This is the target, a Clostridial acylphosphatase or one domain of it: MKIRKKLVFYGEVQGVGFRYRAYYIAQSLDLAGWVYNRWDGNVEMEVEGEQTAITSLIARLKTAPFLRIDRVEQEEIPVKNESGFRVMD
This is the starting binder, a nanobody of 119 residues: QVQLQESGGGLVQAGGSLRLSCAASGITISTLLLAWYRQTPGKQRERIAIIASRGRTKYVDSVKGRFTISRDDAKNTMYLQMNSLIPEDTAVYYCNLLDRSPGDGINFWGRGTQVTVSS

Here is the predicted structure of the unmutated complex.
């Protein structure tokens, strides 16, 4: 079943390759959505696809060697039926 | 190789002003996002102000109207003008340089400078 989540990653998550890593992982898991560097130093993401794939994306980001994620806020939002995952600026 | 040197911190009375500088060497700042962070004891660093390469600025609400970030790309230096200081502004202030591209990974920090605001 397809779901969509809005995620906010708090921590030292900018300038450490987070958005590129998220893009690569999302592509490999067939997830749609986008990732964006917030002005406050955190990273915002919307991601759409299978719940297990979204869970895997978050887990892989948390274990990445160059990131320090302190907290992830998650909110389920309506699906948009998008294709592809993109880095927003 | 890359070095960031903050200066201008110190002790100041409430209502006073300070101007922080961050001089960069070993890297050209003109294409980078520049930021000031501050950290109080027992808390994580927070980003309080940014200035983009094209000059657009943003601030957290607690400093908006009182603090002004600026850049001088010719001098490879950024600044934080802090006016109307209050004791809650007491913190270590860090400069930060960031490449906005997702794959480049530029992220450099200064050593920090103490600002202490007495009541």
């Amino acid at each position: 079943m397809k779901i969509r989540k809005k995620l906010v990653f708090y921590g030292e998550v900018q300038g450490v390759g987070f958005r590129y890593r998220a893009y690569y992982i999302a592509q490999s898991l067939d997830l749609a959505g986008w990732v964006y560097n917030r002005w406050d130093g955190n990273v915002e993401m919307e991601v759409e696809g299978e719940q297990t794939a979204i869970t895997s994306l978050i887990a892989r980001l948390k274990t990445a060697p160059f990131l320090r994620i302190d907290r992830v806020e998650q909110e389920e939002i309506p699906v948009k039926n998008e294709s592809g995952f993109r880095v927003m600026d | 190789q890359v070095q960031l040197q903050e200066s201008g911190g110190g002790l100041v009375q409430a209502g006073g002003s300070l101007r922080l500088s961050c001089a960069a060497s070993g890297i050209t700042i003109s294409t980078l996002l520049l930021a000031w962070y501050r950290q109080t004891p027992g808390k994580q660093r927070e980003r309080i102000a940014i200035i983009a390469s094209r000059g657009r600025t943003k601030y957290v609400d607690s400093v908006k109207g009182r603090f002004t970030i600026s850049r001088d790309d010719a001098k490879n230096t950024m600044y934080l003008q802090m006016n109307s200081l209050i004791p809650e502004d007491t913190a270590v202030y860090y400069c930060n340089l960031l490449d906005r591209s997702p794959g480049d990974g530029i992220n450099f920090w200064g050593r920090g400078t103490q600002v202490t605001v007495s009541s």

Acylphosphatases are small enzymes that hydrolyse acyl phosphates. The site considered here combines strand residues (Gly11, Glu12, Asn37, Arg38, Gly41, Asn42, Arg68, Asp70), helix residues (Phe18, Arg19, Tyr20) and loop residues (Gln14 to Gly17, Trp39, Asp40), all on the target. Binder residues are numbered sequentially along the chain, not by an antibody scheme. Nobody has measured binding here: structures and effects alike come from a structure prediction model. For the starting design, the first reference, the model offers no placement on the target that can be trusted.

What does N107Q do, lengthening the side chain of binder residue Asn107, late in CDR3, while keeping its amide? The mutation is expected to hurt, and the reference stays as it is. Neither Asn107 nor Gln107 has a reliably placed contact, so the contacts cannot say why.

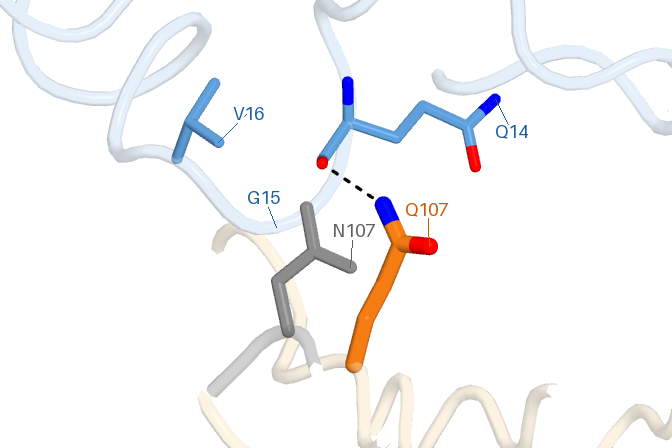
N107Q on the binder, with the old side chain in gray, the new one in orange and target residues Gln14, Gly15 and Val16 in blue. Throughout, dashed lines are the polar contacts of just the one model drawn; a bond that most other predictions lack is treated as absent in the text.

What if Leu98, near the start of CDR3, becomes arginine? L98R exchanges a greasy side chain for a long, positively charged one. It is disfavored by the calculation and is not kept. Here too the pose is uncertain before and after, so the result comes without a structural explanation.

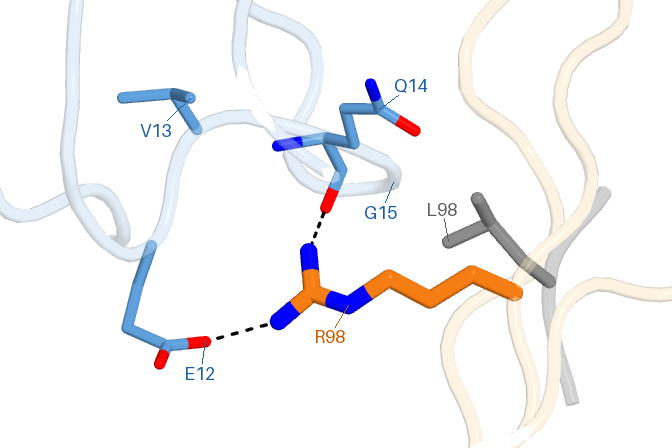
L98R on the binder, near target residues Glu12, Val13, Gln14 and Gly15.

Now CDR2: how does the design respond to K58F, which replaces a charged lysine with a flat aromatic ring? Predicted affinity increases, and this variant becomes the reference. Lys58 had no dependable contact, whereas Phe58 is modelled against the target's Trp39, in a complex the model now trusts. A likely reason is that an aromatic ring suits a tryptophan neighbor better than a lysine does.

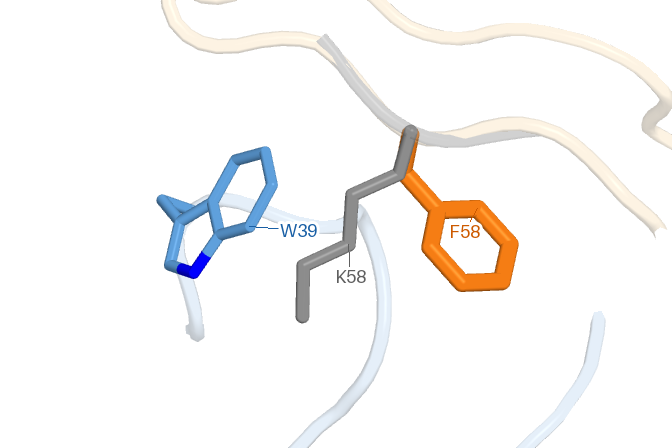
K58F, with the old binder laid onto the new pose, beside target residue Trp39.

With a pose to read, what happens when two CDR3 residues turn aromatic together, in R100F/P102W? The modelled interaction becomes far weaker, and the reference holds. In it, Arg100 is busy: its backbone hydrogen-bonds to Arg19, while its side chain hydrogen-bonds to Tyr36 and to the backbone of Asn37 and Arg38, and lies against Arg38 and Trp39. Pro102 rests on Asp89. The variant has no trusted pose, so none of this can be counted on. Phenylalanine cannot replace arginine's charge or hydrogen bonds, which may matter, but the pair does not separate the two effects.

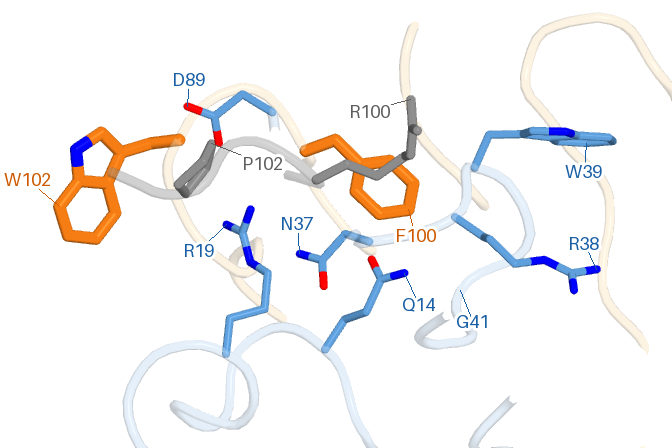
R100F and P102W on the binder, near target residues Gln14, Arg19, Asn37, Arg38, Trp39, Gly41 and Asp89.

Does T31N/N107K fare differently, with one mutation in CDR1 and one in CDR3? It is expected to hurt badly, and neither mutation is carried forward. Thr31 makes no steady contact with the target in the reference, while Asn107 sits against Gly15. Confidence in the pose disappears in the variant. Lysine is longer than asparagine and charged, so it may fit poorly beside Gly15, though Asn31 could also contribute.

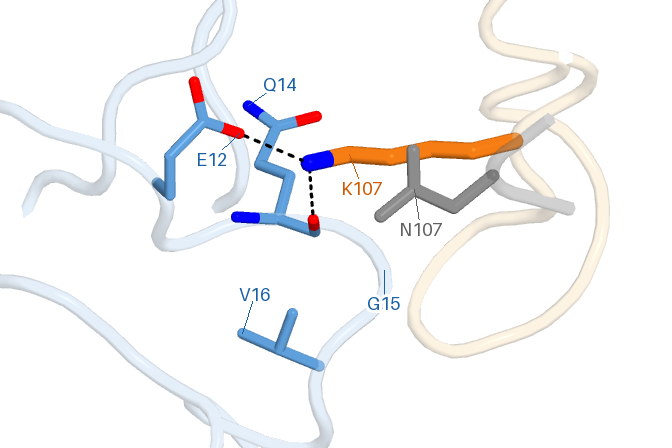
N107K on the binder, near target residues Glu12, Gln14, Gly15 and Val16.

And N107L alone, which keeps roughly the size of asparagine but removes its polarity? The calculation disfavors it strongly, so Asn107 remains. The contact with Gly15 is no longer reliably modelled. Leucine could in principle pack there too, which hints that the polar amide counts for something beyond filling space.

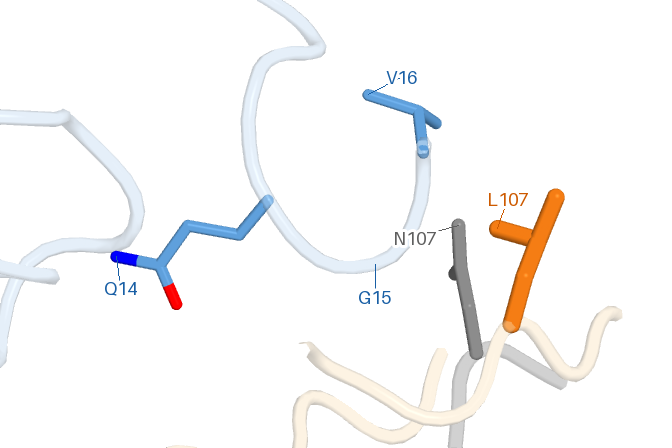
N107L, with the variant laid onto the earlier design's pose, near target residues Gln14, Gly15 and Val16.

What about L33I/F58Q, a subtle reshaping in CDR1 joined to the loss of an aromatic ring in CDR2? Predicted affinity decreases sharply, and the reference is unchanged. Both Leu33 and Phe58 lean on the target's Trp39 before the change, and neither replacement has a trustworthy contact after it. Losing the ring at 58 is a plausible cause, since glutamine is polar and not aromatic, but the share due to Ile33 is unknown.

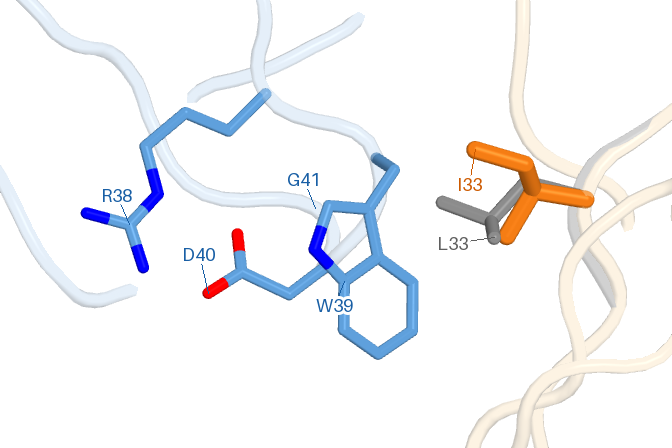
L33I, with the variant laid onto the earlier design's pose, near target residues Arg38, Trp39, Asp40 and Gly41.

Back at position 107, how does N107D do, a swap that nearly preserves size but brings a negative charge? The modelled interaction gets much weaker, and asparagine stays. Its packing on Gly15 is lost along with confidence in the pose. As the shape hardly changes, the likelier culprit is the exchange of a neutral amide for a charged acid.

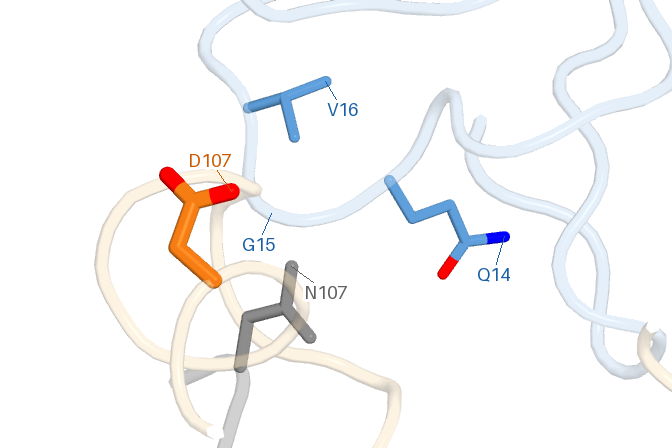
N107D, with the variant laid onto the earlier design's pose, near target residues Gln14, Gly15 and Val16.

What follows from L33V/S101A, which trims a side chain in CDR1 and another in CDR3? A large loss is predicted, and both mutations are dropped. In the reference, Leu33 packs on Trp39, and the backbone of Ser101 hydrogen-bonds to Arg19. The variant keeps neither contact with any confidence. Valine is smaller than leucine and may cover less of the tryptophan; the serine's recorded bond does not use its side chain, so the contacts do not show why alanine would matter.

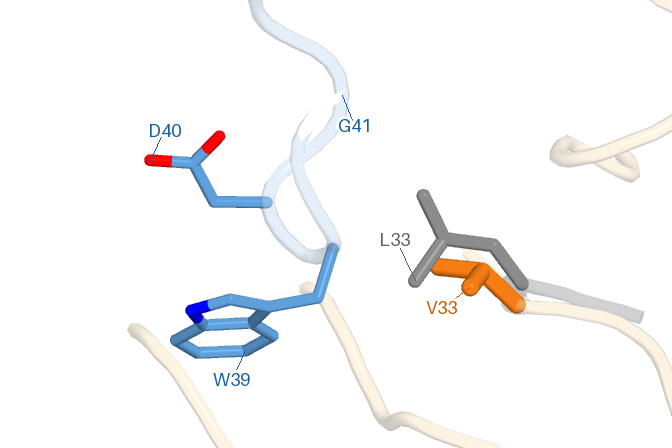
L33V, with the variant laid onto the earlier design's pose, near target residues Trp39, Asp40 and Gly41.

Can position 100 take the opposite charge, as in R100E? This single mutation is heavily disfavored by the calculation, and the reference keeps Arg100. The arginine's hydrogen bonds to Tyr36 and to the backbone of Asn37 and Arg38, and its packing on Arg38 and Trp39, have no confident counterpart in the variant. Glutamate is shorter and negatively charged, so it probably cannot take over the arginine's role.

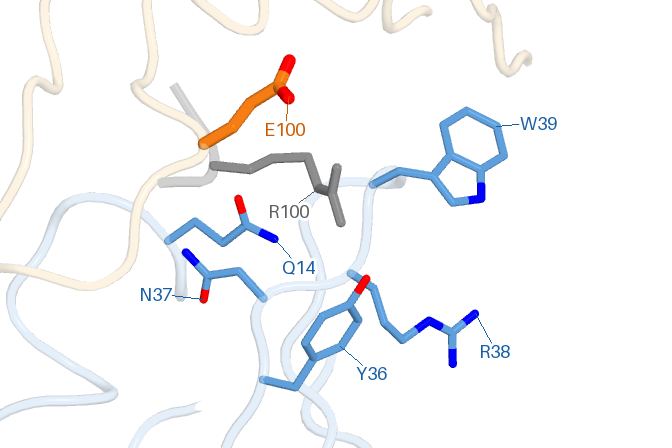
R100E on the binder, near target residues Gln14, Tyr36, Asn37, Arg38 and Trp39.

How does A52V/R100M compare, with a slightly larger side chain in CDR2 and an uncharged one in CDR3? It is expected to hurt a great deal, and the reference remains. Ala52 only grazes Trp39 beforehand, whereas Arg100 holds the network just described; afterwards no contact is dependable. Methionine is flexible but cannot offer arginine's charge or hydrogen bonds, a reasonable suspicion that this pair cannot confirm.

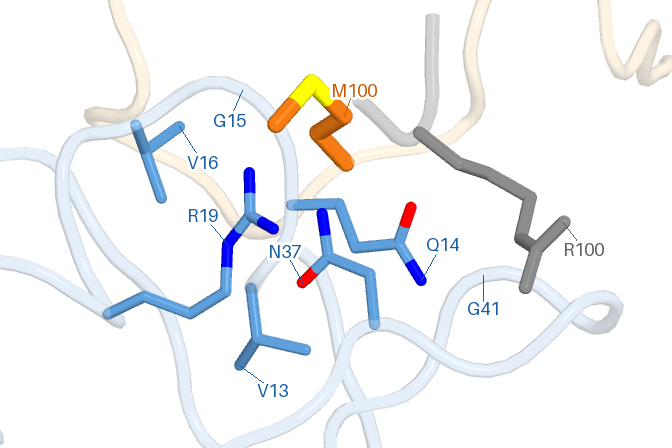
R100M, with the variant laid onto the earlier design's pose, near target residues Val13, Gln14, Gly15, Val16, Arg19, Asn37 and Gly41.

So what does R100M do by itself, with Ala52 left alone? Predicted affinity again falls far below that of the reference, which stands. The same arginine contacts lose their trusted placement, this time with no second mutation to share the blame. Losing the charged, hydrogen-bonding group therefore looks sufficient to explain the drop, and the effect of Val52 stays unknown.

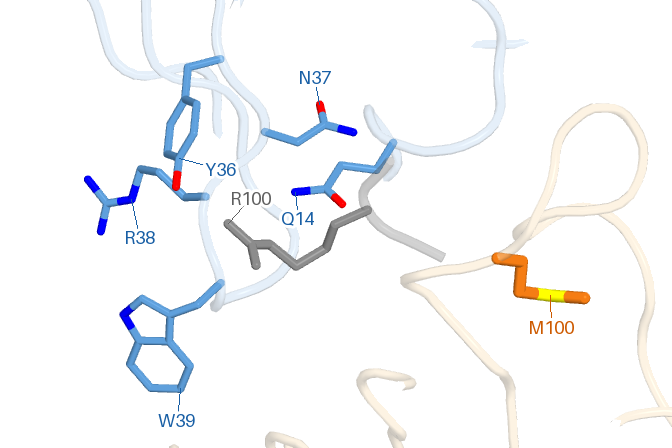
R100M alone, with the variant laid onto the earlier design's pose, near target residues Gln14, Tyr36, Asn37, Arg38 and Trp39.

Next in CDR3, what does S101E/P102I bring, an acid beside a greasy, branched residue? The variant is expected to be far worse, and neither change is kept. Before it, the backbone of Ser101 hydrogen-bonds to Arg19 and Pro102 packs on Asp89; after it, neither residue has a reliable contact. An acid near Arg19 might have been thought attractive, so charge alone does not account for the result, and the two mutations cannot be told apart.

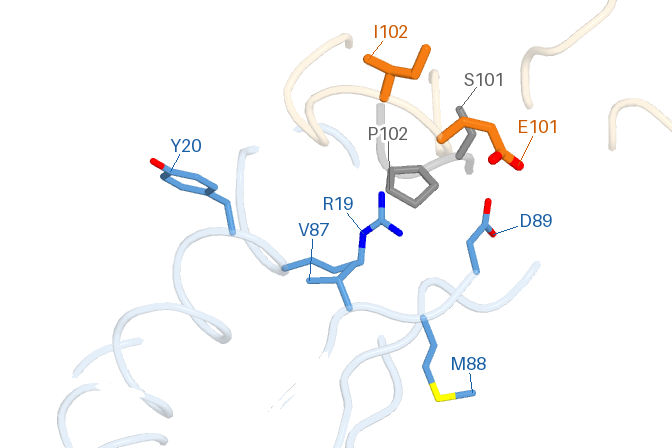
S101E and P102I on the binder, near target residues Arg19, Tyr20, Val87, Met88 and Asp89.

And T57W, which puts a large aromatic side chain in CDR2 next to Phe58? It is favored by the calculation and becomes the new reference, now carrying Phe58 and Trp57. Curiously, Trp57 makes only slight contact with the target's Trp39, just as Thr57 did. The gains lie elsewhere: Leu33 now packs on Asp40, and Ile50 and Ala52 pack on Trp39, while Phe58 gives up its own packing there. The bulky new residue may help by resettling its neighbors rather than by its own touch.

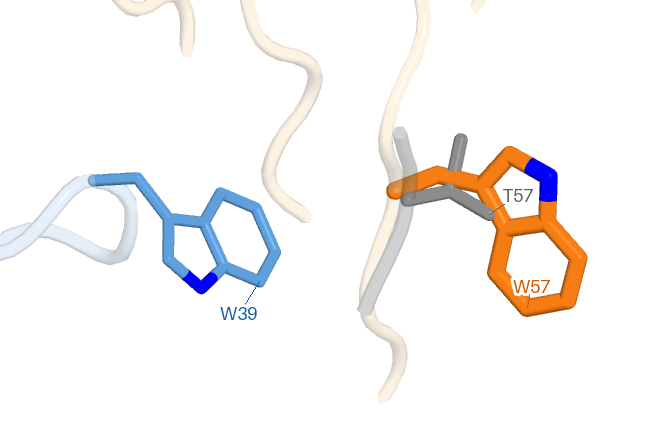
T57W on the binder, beside target residue Trp39.

What does A52D do in this new setting, placing a small acid where alanine sits? Essentially nothing: the prediction is about level with the reference, which is retained. Ala52 packs on Trp39, and so does Asp52. The contact survives the change in charge, which fits the flat result.

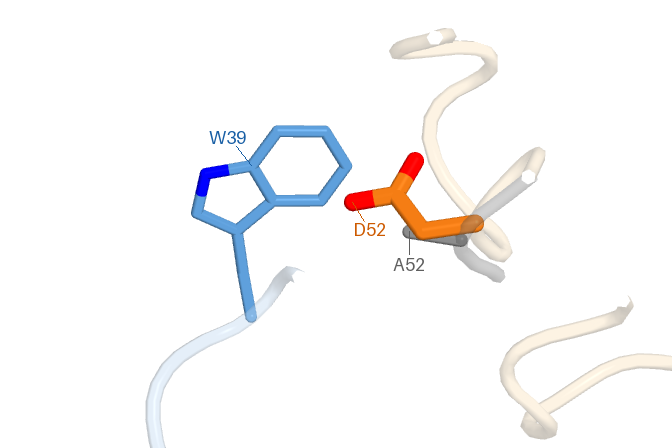
A52D on the binder, beside target residue Trp39.

Does the picture change with L32M/A52D, where the same acid is joined by a methionine in CDR1? The modelled interaction gets stronger, and both mutations enter the reference. Asp52 still packs on Trp39, and position 32 has no steady contact with the target either before or after. Since A52D alone is roughly neutral, the gain seems to depend on Met32, alone or in combination, but the contacts do not reveal how.

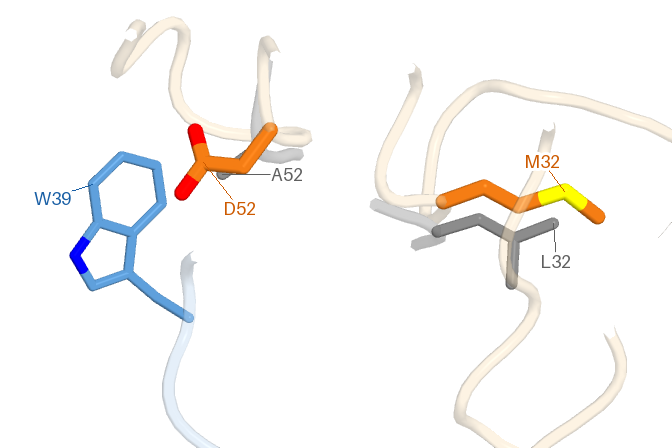
L32M and A52D on the binder, beside target residue Trp39.

What of R54D/P102T, which reverses a charge in CDR2 and replaces a proline in CDR3? Predicted affinity increases, and both mutations join the reference. Neither position touches the target steadily, in the old design or the new; Pro102 had already lost its earlier packing on Asp89. The benefit therefore has no explanation in direct contacts, and it cannot be assigned to one mutation.

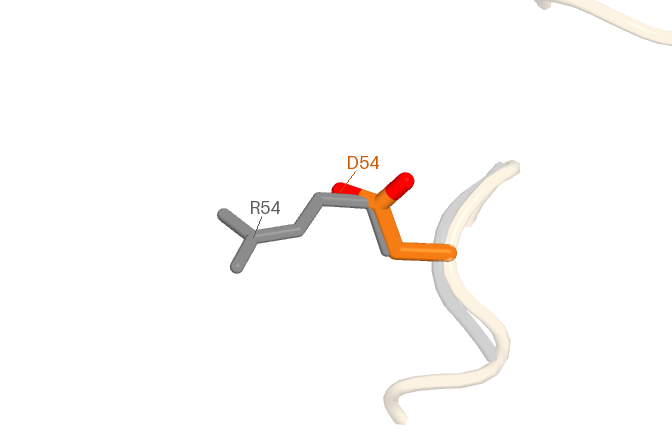
R54D on the binder, with no target residue close enough to be drawn.

Finally, how does L33R/R56L turn out, in effect trading a greasy residue in CDR1 for a charged one and doing the reverse in CDR2? It is expected to hurt severely, and the reference survives. Leu33 lightly touches Trp39, Asp40 and Gly41 there, and Arg56 packs on Trp39; the variant retains no trusted contact at either position. Arginine is bulkier than leucine and charged, so it may not fit at 33, but the loss of Arg56 could matter as much.

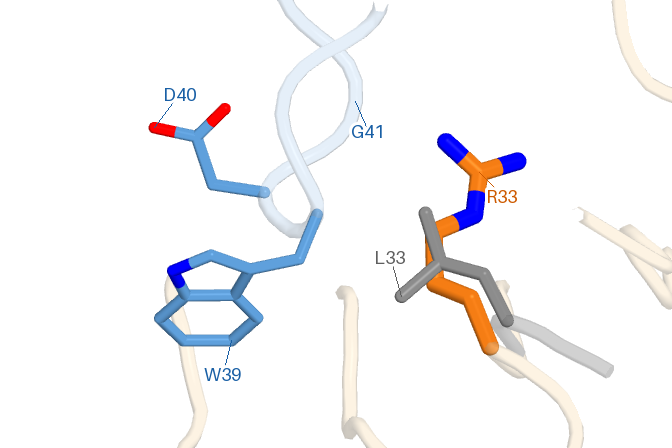
L33R on the binder, near target residues Trp39, Asp40 and Gly41.

The best design is thus the one reached with R54D/P102T. It differs from the start by L32M, A52D, R54D, T57W, K58F and P102T, is predicted to be far better than the start, and has a confidently modelled interface: QVQLQESGGGLVQAGGSLRLSCAASGITISTMLLAWYRQTPGKQRERIAIIDSDGRWFYVDSVKGRFTISRDDAKNTMYLQMNSLIPEDTAVYYCNLLDRSTGDGINFWGRGTQVTVSS

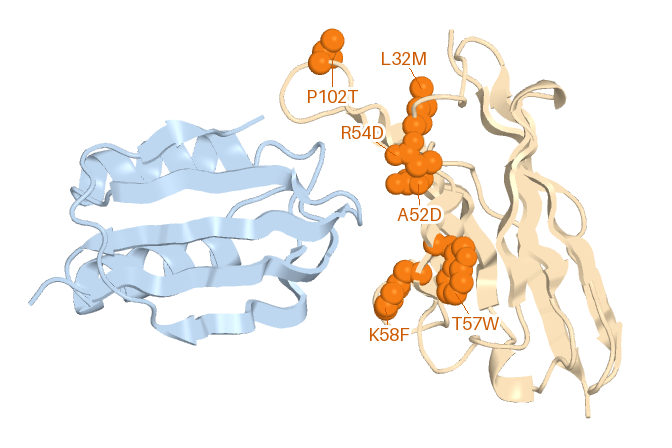
The whole final complex, with the target in pale blue, the binder in pale orange and the side chains that differ from the start as orange spheres.

What, then, does this target want from a binder? The predictions favor a CDR2 surface that settles around the target's Trp39. In the final model Ile50, Asp52 and Arg56 all pack on it. An aromatic residue at 58 is favored over the original lysine, and tryptophan at 57 over threonine, although neither is a main contact in the end. Position 52 tolerates alanine or aspartate. Leucine is the safest choice at 33, since isoleucine, valine and arginine all appear in much weaker variants, though always with a second mutation.

In CDR3, the clearest demand is arginine at 100. In the final model its side chain hydrogen-bonds to the backbone of Arg38 and Trp39 and packs on Trp39. Glutamate and methionine each fail alone in the calculation, and phenylalanine fails in a pair, so a positive, hydrogen-bonding side chain looks necessary. Asparagine is favored at 107, where its side chain finally hydrogen-bonds to the backbone of Gln14. Leucine and aspartate are strongly disfavored there, glutamine is disfavored in the unsettled starting design, and lysine fails alongside another change.

Some contacts are never tested by mutation but deserve care. Asp104 forms a salt bridge with the target's Arg19, and its side chain hydrogen-bonds to the backbone of Gly15 through Phe18. In the framework, Arg45 pairs with Glu12, despite lying near the like-charged Arg68, and Arg47 hydrogen-bonds to Asn42 and the backbone of Gly11. Keeping these polar partners is a sensible default.

What to avoid, on these predictions, is removing the charge at 100 or altering the amide at 107. Changes at 101 also call for caution, as alanine and glutamate both occur in poor pairs. Position 102 is less clear: tryptophan and isoleucine appear in failing pairs, threonine in a favored one. The gains from L32M/A52D and R54D/P102T are a reminder that residues without steady contacts can still shift a prediction, for reasons the model's contacts leave open.